Shaping a minibinder for a bacterial phosphodiesterase

How does a small helical protein hold on to a surface where greasy side chains lie among negative charges? This site on 3'3'-cGAMP-specific phosphodiesterase 3 from Pelotomaculum mixes isoleucines, prolines and a phenylalanine with several glutamates. A binder has to cover the nonpolar patches while leaving the charged groups either water or a partner.

Target sequence: MNYYEVFGSILAKYPAVEQHCRRVASLAKGISVILNLPNYKQLAFAAYIHDLGKTTWPPELFHKHPLLPFEWSLVTAHPIASENILNEIFPAVPAEVKAVVRGHHERPGGGGYPDGLLEPGLELLIVAACDTYDAITHNKEYPCGEALPVEYALQEVSKFAPRQIVEALTQCVWK

Starting binder, 81 residues: MAEQFPRYKMFLEIAEYSNKVIKATREAMHNEPLRDLYDRLQEMQTKVHQALANGDDAAYEYFEELKELFKEFLKKKKEVQ

Predicted starting complex, target first:
């Protein structure tokens, strides 16, 4: 089974989600190569599917403000939903991929979700950094009508990501 | 493709239904005759989606309860208009 094709077709029903995930995968690959990490292709795959659970949101959720309490529960549950969909479609998926998908909103110190991990792993934090960066630099719903600056996004990433990740991300996006 | 993956298919079905509930209840929070049913719908939607995200088969039972509660809401909404 070609899992890129399978998950790509699922994500493609939500073009903005698919495009976000594709950009995050490209960044995660770039960072992994700079840091000489093994299995950079596996991490890029995890990044490509990290928001899989958003394909199960009611369409109104993507544009609604403010969110109702149950709608916030959907937002905070999307990593778990992503992992659950992943487990059904790709039962043999490596545990490392599941950990990244489930935990891409975890933050050092335990303030993240869903598990409140105190010390999230390096690969997880790479995807978290890329996800945060992309959300800031490609969010067209901000008041300015444009994405926010690269420097601002790197500043926000630096609040939680280890210095080596921030430096590698900077190399990927700053030319 | 959803037919191959029954849990994913259920995710999609529930998302479509919840979208109908969201649209139909958008202004019910401030409509006193509907407020009780509105609050119960919000609680049931939370139960459905949390159970579904966690892979808990209770989601299917909660979804049937949500559908019945939404029928009550729609009936009441017609009566108060």
């Amino acid at each position: 089974m070609n899992y890129y094709e399978v998950f790509g077709s699922i994500l493609a029903k939500y073009p903005a989600v698919e495009q976000h995930c594709r950009r995050v995968a490209s960044l995660a690959k770039g960072i992994s190569v700079i840091l000489n990490l093994p299995n950079y292709k596996q991490l890029a795959f995890a990044a490509y599917i990290h928001d899989l659970g958003k394909t199960t949101w009611p369409p109104e959720l993507f544009h609604k403000h403010p969110l109702l309490p149950f709608e916030w529960s959907l937002v905070t549950a999307h990593p778990i939903a992503s992992e659950n969909i992943l487990n059904e479609i790709f039962p043999a998926v490596p545990a490392e991929v599941k950990a990244v998908v489930r935990g891409h909103h975890e933050r050092p110190g335990g303030g993240g979700y869903p598990d409140g991990l105190l010390e999230p792993g390096l690969e997880l934090l790479i995807v978290a950094a890329c996800d945060t960066y992309d959300a800031i630099t490609h969010n067209k719903e901000y008041p300015c009508g444009e994405a926010l600056p690269v420097e601002y996004a790197l500043q926000e990433v630096s609040k939680f990501a280890p210095r080596q990740i921030v430096e590698a991300l900077t190399q990927c996006v700053w030319k | 493709m959803a037919e191959q993956f029954p849990r994913y298919k259920m995710f999609l079905e529930i998302a479509e239904y919840s979208n109908k509930v969201i649209k139909a209840t958008r202004e019910a929070m401030h409509n006193e005759p509907l407020r009780d049913l509105y609050d119960r719908l919000q609680e049931m939607q939370t139960k459905v989606h949390q159970a579904l995200a966690n892979g808990d088969d209770a989601a299917y039972e909660y979804f049937e309860e949500l559908k019945e509660l939404f029928k009550e809401f729609l009936k009441k909404k017609k009566e108060v208009q």

Every structure and change in binding described here is computed rather than measured. Each variant makes one or more swaps in the binder and is compared with the reference, the best design so far, which at first is the starting binder.

What does I22K/Y38V/N54W do, with one swap in helix 1 and two in helix 2?

Prediction: The variant is less likely to bind, by the model. Binder Ile22 rests against the target's Pro58, Glu60 and Phe70, whereas Lys22 turns to target Leu68 and forms a salt bridge with Glu71. Val38 gives up a faint contact, and Trp54 reaches target Ile80 and Pro114. The new contacts may not repay the loss of isoleucine's fit, though no swap is isolated.

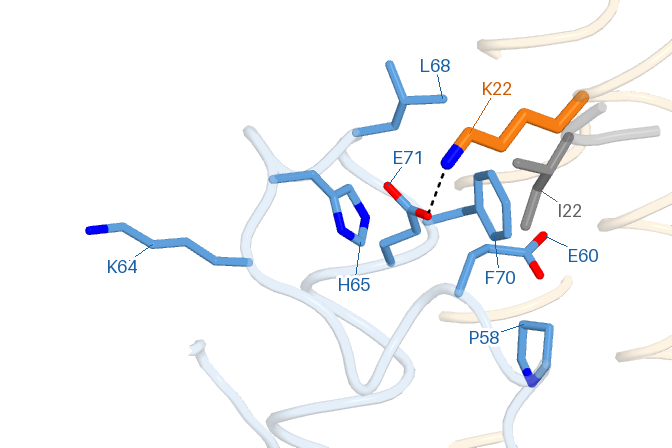
I22K, with the old side chain gray, the new one orange and target residues blue, including Pro58, Glu60, Phe70 and Glu71. Dashes in these pictures mark polar contacts in a single prediction; the discussion ignores those that don't recur across predictions.

How does A15L, a single swap in helix 1, fare?

Prediction: It is predicted to weaken binding greatly. Binder Ala15 only grazes the target's Thr56, Trp57 and Pro58, and with leucine there the binder cannot be placed reliably. The light contact probably marks a tight space with little room beyond a methyl group.

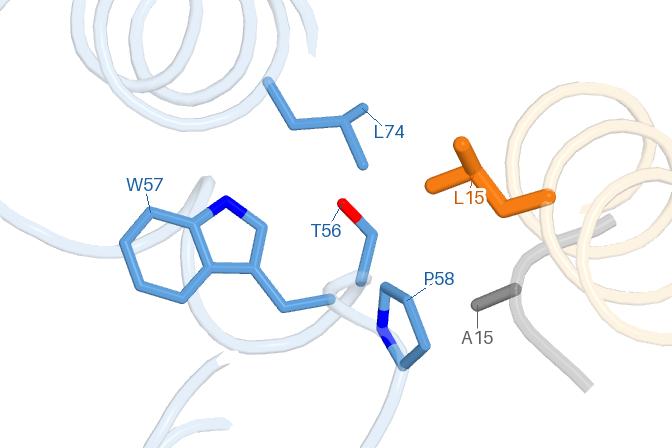
A15L beside target Thr56, Trp57, Pro58 and Leu74.

What follows from A24T/Q45G/H49F?

Prediction: This variant is predicted to bind worse. In the binder, Phe49 keeps histidine's contacts with target Phe70 and Leu74, and position 24 stays off the interface, but Gly45 nearly loses touch with Phe70. Removing that side chain is a plausible cost, although contacts also shift elsewhere.

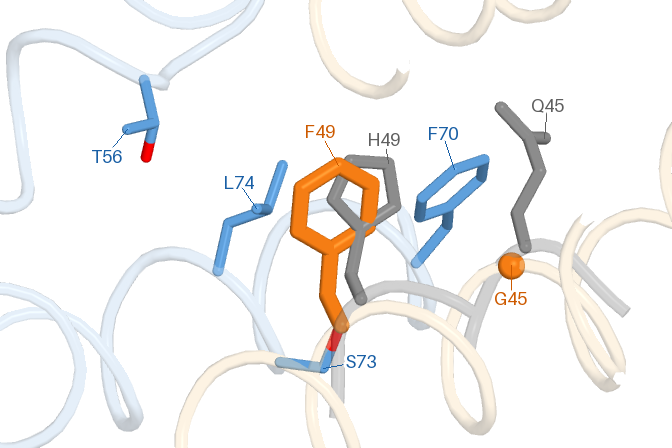
H49F and Q45G near target Phe70, Ser73 and Leu74.

And what about P6A/K23M/A53G?

Prediction: Binding is far less likely, by the model. In the reference, binder Pro6 brushes target Glu88, Lys23 lies against target Glu60, and Ala53 meets target Ala81. The variant yields no dependable complex to inspect. Losing a positive charge near a glutamate could hurt, as could putting flexible glycine in a helix.

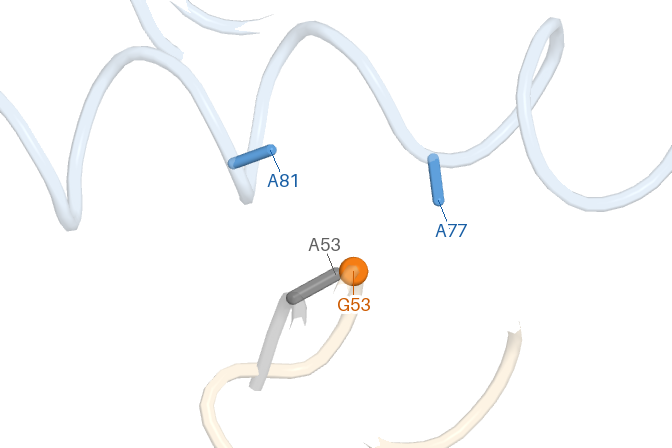
A53G with target Ala77 and Ala81.

How does the binder respond to P6T/F11Y/R26K?

Prediction: It is predicted to bind much worse. Binder Arg26 forms a salt bridge with target Glu60, which the shorter Lys26 hardly reaches. Tyr11 keeps phenylalanine's contacts with target Thr56 and Ile85 but loses Ala81, binder Met1 leaves target Ile10, and position 6 remains marginal. The lost bridge is a reasonable suspect, since keeping a charge does not guarantee keeping its geometry.

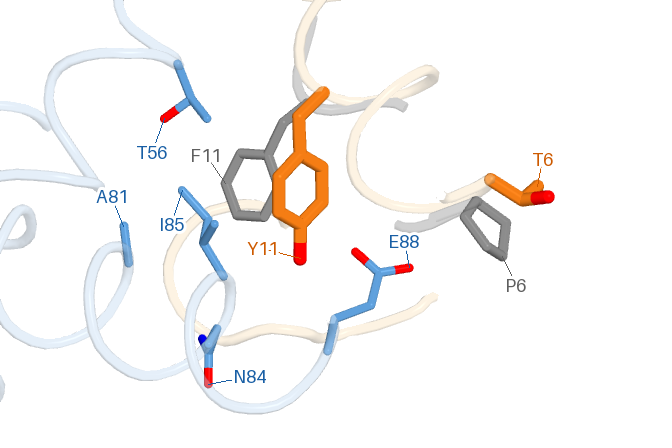
F11Y and P6T among target Thr56, Ala81, Ile85 and Glu88.

What happens with N19M/K23Y/A53H?

Prediction: Together the swaps are predicted to weaken binding sharply. Binder Asn19 normally sits against the target's Pro58 and Pro59 and hydrogen-bonds to the backbone of Glu60. Methionine lacks the amide for that bond, and tyrosine removes the charge of Lys23. With no trustworthy arrangement for the variant, these remain possible causes.

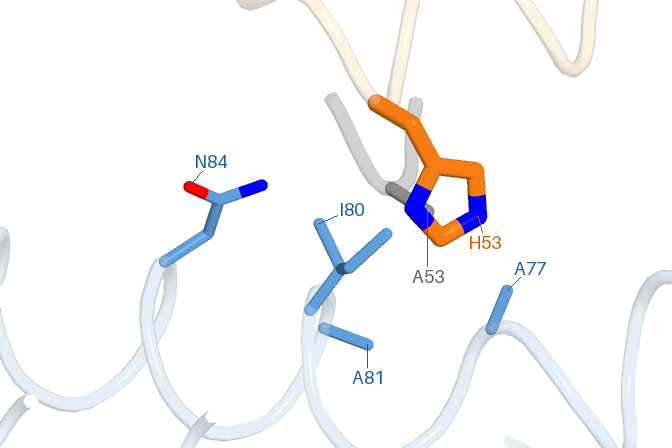
A53H near target Ala77, Ile80, Ala81 and Asn84.

Where does F11Y/I22L/K76A leave the design?

Prediction: It is less likely to bind, by the model. Here binder Tyr11 keeps all of phenylalanine's contacts and adds a hydrogen bond to target Asn84. Leu22 holds target Pro58 and Phe70 but loses Glu60, while position 76 in helix 3 has no lasting contact either way. The altered branching at 22 may matter, and an extra hydrogen bond need not bring a net gain.

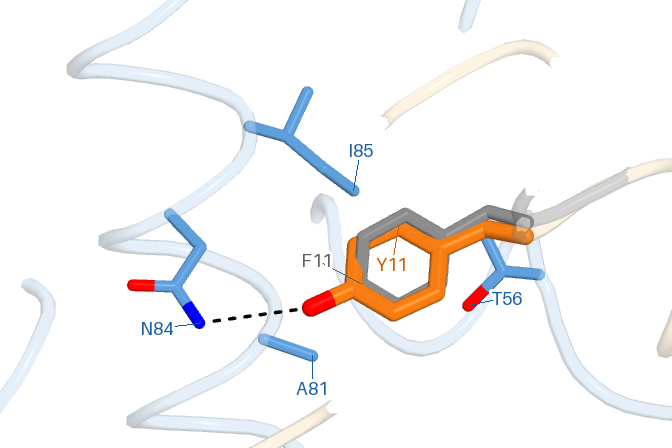
F11Y with target Thr56, Ala81, Asn84 and Ile85.

What is the effect of A15S/R26K/Q42F?

Prediction: The variant is predicted to bind far worse. Binder Ser15 gains a hydrogen bond to the backbone of target Thr56, and Phe42 settles on target Leu68 and Phe70. However, binder Ile22 loses Phe70, and Lys26 again fails to bridge to target Glu60. Both variants carrying R26K fall steeply, which suggests that arginine matters without proving it.

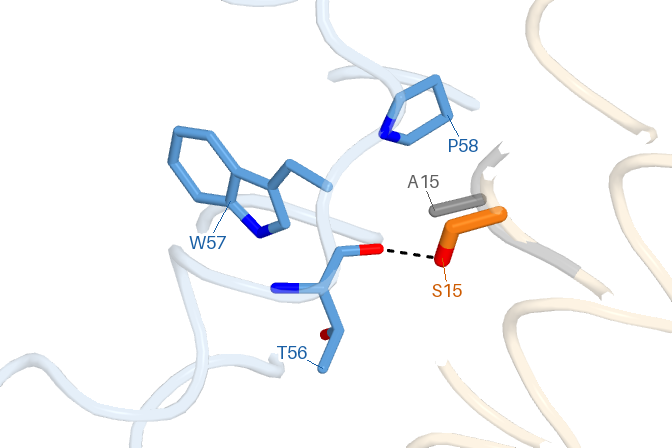
A15S beside target Thr56, Trp57 and Pro58.

What comes of M1F/F5N/A15F, which alters the opening loop and helix 1?

Prediction: By the model, this design is much less likely to bind. In the reference, binder Met1 covers target Val6 and Ile10, and Phe5 lies on target Glu88 and Ile89. No convincing docked structure emerges after the swaps. Crowding at position 15 would agree with A15L, though the loop changes may contribute.

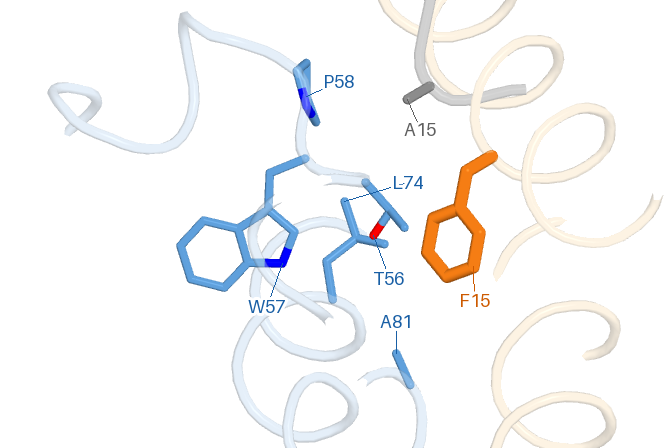
A15F among target Thr56, Trp57, Pro58, Leu74 and Ala81.

What does N19F do on its own?

Prediction: This swap is predicted to weaken binding severely. The binder's placement becomes uncertain, and here a single position is responsible. Phenylalanine cannot reproduce the hydrogen bond from Asn19 to the backbone of target Glu60, and its ring may be too large beside the target's prolines.

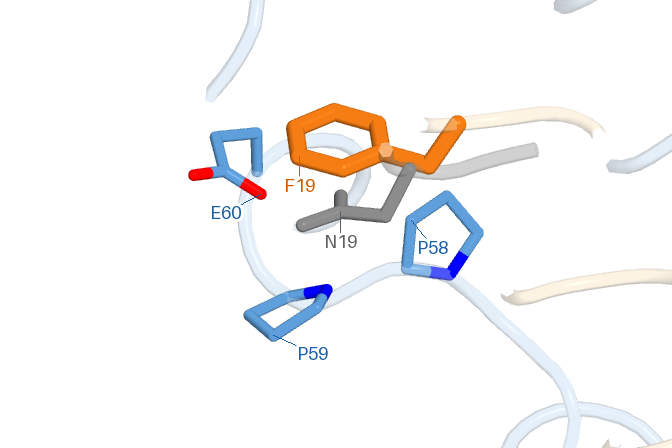
N19F next to target Pro58, Pro59 and Glu60.

How does A53T, in helix 2, compare?

Prediction: It is predicted to bind about as well, so the reference stays. Binder Thr53 trades alanine's contact with target Ala81 for one with Ile80, and its backbone hydrogen-bonds to target Asn84. The position appears to accept a somewhat larger side chain.

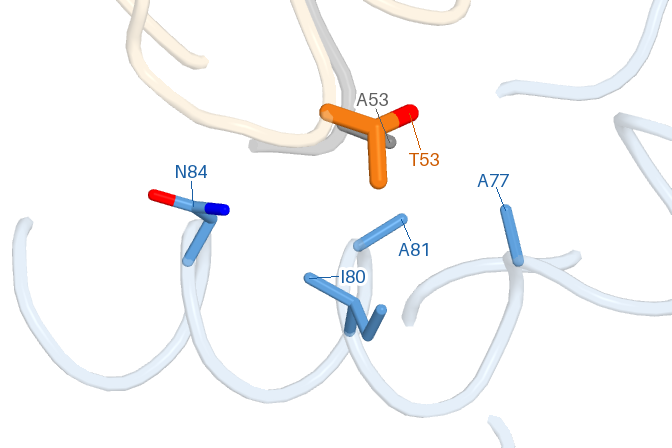
A53T with target Ala77, Ile80, Ala81 and Asn84.

What should we expect of P6K/N19H/Y38T?

Prediction: The variant is far less likely to bind, by the model, and its position on the target is unresolved. Binder Pro6 and Tyr38 only skim the target in the reference, so suspicion falls on replacing Asn19. Histidine can form hydrogen bonds, but its ring may not fit where the small amide does.

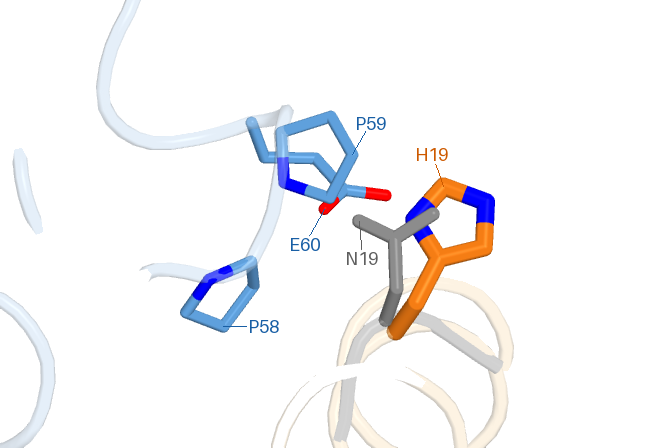
N19H beside target Pro58, Pro59 and Glu60.

How does F5Y/Y8F/N19D turn out?

Prediction: Predicted binding is essentially unchanged, and the swaps are not kept. Binder Tyr5 still lies on target Glu88 and Ile89. Phe8 retains tyrosine's contacts with target Ile10, Thr56 and Ile85, along with its backbone hydrogen bond to Glu88. Asp19 preserves the bond to the backbone of target Glu60, despite bringing like charges together. Size and hydrogen bonding may therefore count for more than charge at 19.

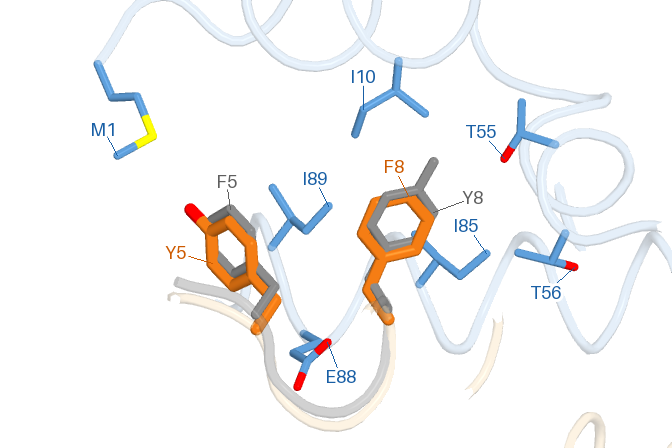
Y8F and F5Y near target Ile10, Thr56, Ile85, Glu88 and Ile89.

What does Q45M do in helix 2?

Prediction: It is predicted to strengthen binding, and this variant becomes the reference. Binder Met45 lies against target Phe70 just as glutamine does, and binder Met1 loses target Ile10, so the contacts alone do not explain the gain. A flexible, nonpolar thioether probably suits the aromatic ring better than a polar amide.

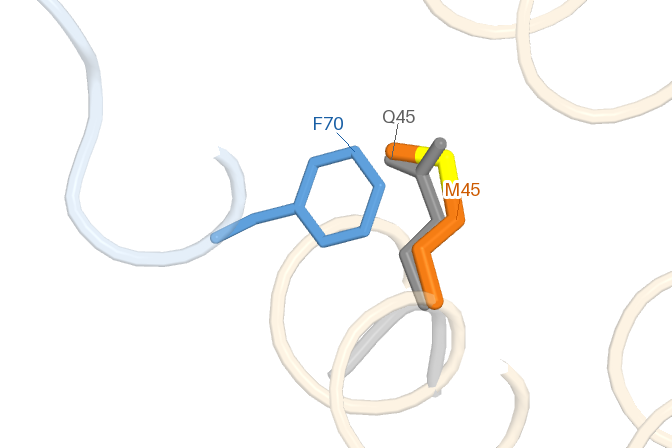
Q45M beside target Phe70.

With Met45 in place, what follows from F5Y/F11M/A53L?

Prediction: The design is predicted to bind better, and all three swaps join the reference. Binder Leu53 spans target Ile80 as well as Ala81, keeping a backbone hydrogen bond to Asn84 already present in the Q45M design. Met11 touches target Ile85 in addition to Thr56 and Ala81, while Tyr5 keeps the same partners as phenylalanine. Elsewhere, binder Met1, Arg7 and Ser18 gain contacts with target Ile10, Asn84 and Phe70, respectively, and Tyr8 loses a hydrogen bond to target Thr55. Fuller nonpolar coverage may explain the gain, but the credit belongs to the set.

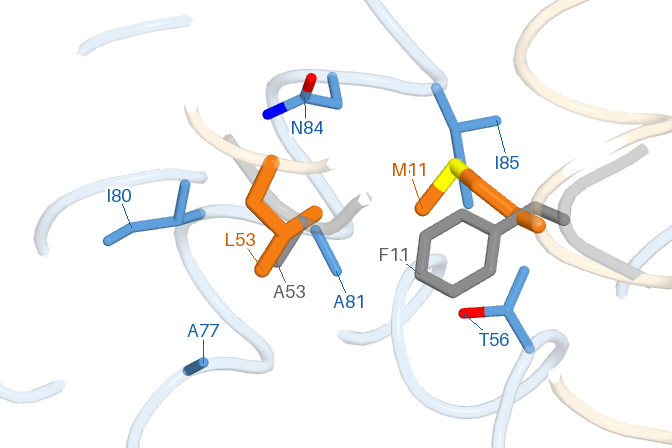
A53L and F11M among target Thr56, Ile80, Ala81, Asn84 and Ile85.

How does this reference take Y5R/R26N/Q42M?

Prediction: The swaps are predicted to weaken binding drastically. In the reference, binder Arg26 bridges to both Glu60 and Glu71 of the target, Gln42 hydrogen-bonds to the backbone of target Phe70, and Tyr5 covers target Glu88 and Ile89. The variant has no reliable bound structure, plausibly because it gives up that charge, that amide and that ring at once.

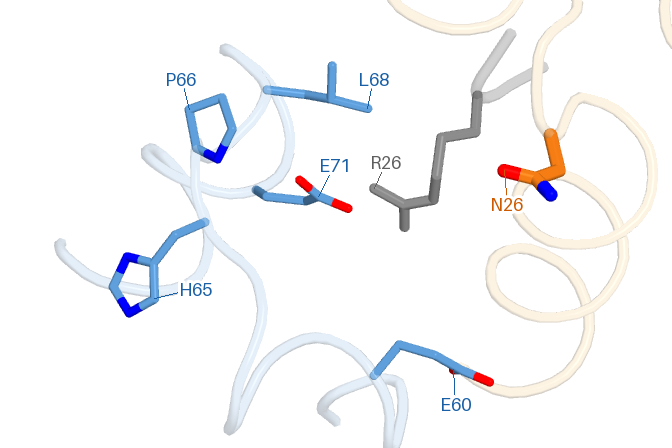
R26N near target Glu60, Leu68 and Glu71.

What about M11F/Q42N/D57S?

Prediction: The variant is about equally likely to bind, by the model, and the reference stands. Binder Phe11 keeps target Thr56 but exchanges Ala81 and Ile85 for Asn84. The shorter Asn42 loses the bond to the backbone of target Phe70, and binder position 57 stays off the interface. Unless the effects cancel, neither Met11 nor that bond seems essential.

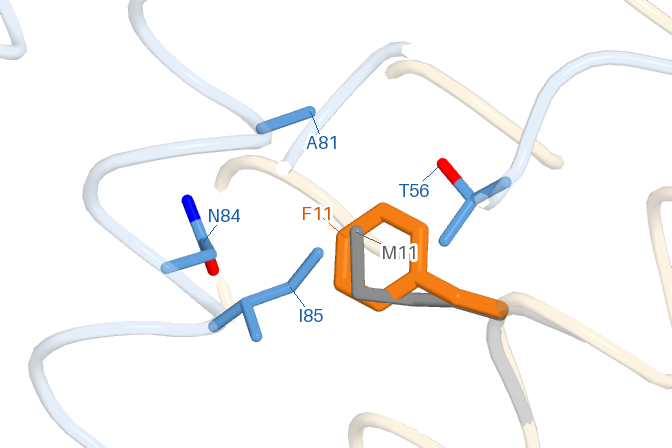
M11F with target Thr56, Ala81, Asn84 and Ile85.

The best design overall carries F5Y/F11M/Q45M/A53L. It is predicted to bind far better than the starting binder, and its interface is modelled with confidence.

Final sequence: MAEQYPRYKMMLEIAEYSNKVIKATREAMHNEPLRDLYDRLQEMMTKVHQALLNGDDAAYEYFEELKELFKEFLKKKKEVQ

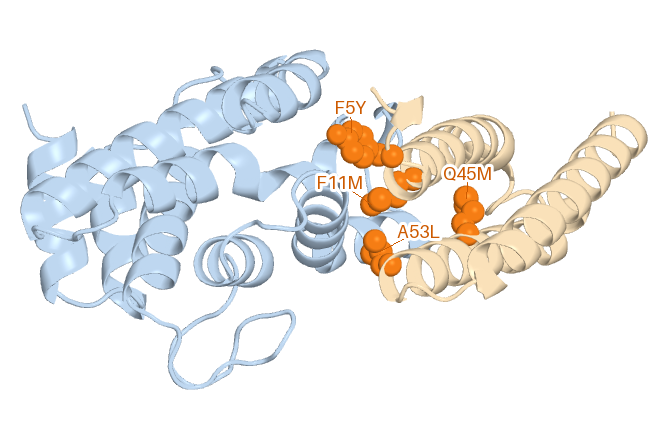
The whole final complex, with the target pale blue, the binder pale orange and the side chains that differ from the start shown as orange spheres.

What, then, does this target want? The predictions favor nonpolar cover for its Phe70 and for the helix bearing Ile80, Ala81 and Ile85. Methionine at binder position 45 has the clearest support, and leucine at 53 belongs to a favorable combination. Position 11 appears to take methionine or phenylalanine, and positions 5 and 8 either phenylalanine or tyrosine. Binder Ile22 and His49 complete the cover around target Phe70.

Around the target's Glu60, the predictions favor a compact hydrogen-bonding residue such as asparagine at binder position 19, and arginine at 26, where it can also reach target Glu71. Position 15 is best left as small as alanine. They argue most directly against bulk at 15 and a large ring at 19. On the weaker evidence of combined swaps, they also discourage replacing Arg26, Ile22 or Lys23, placing tyrosine at 11, and putting glycine on the contact face of helix 2.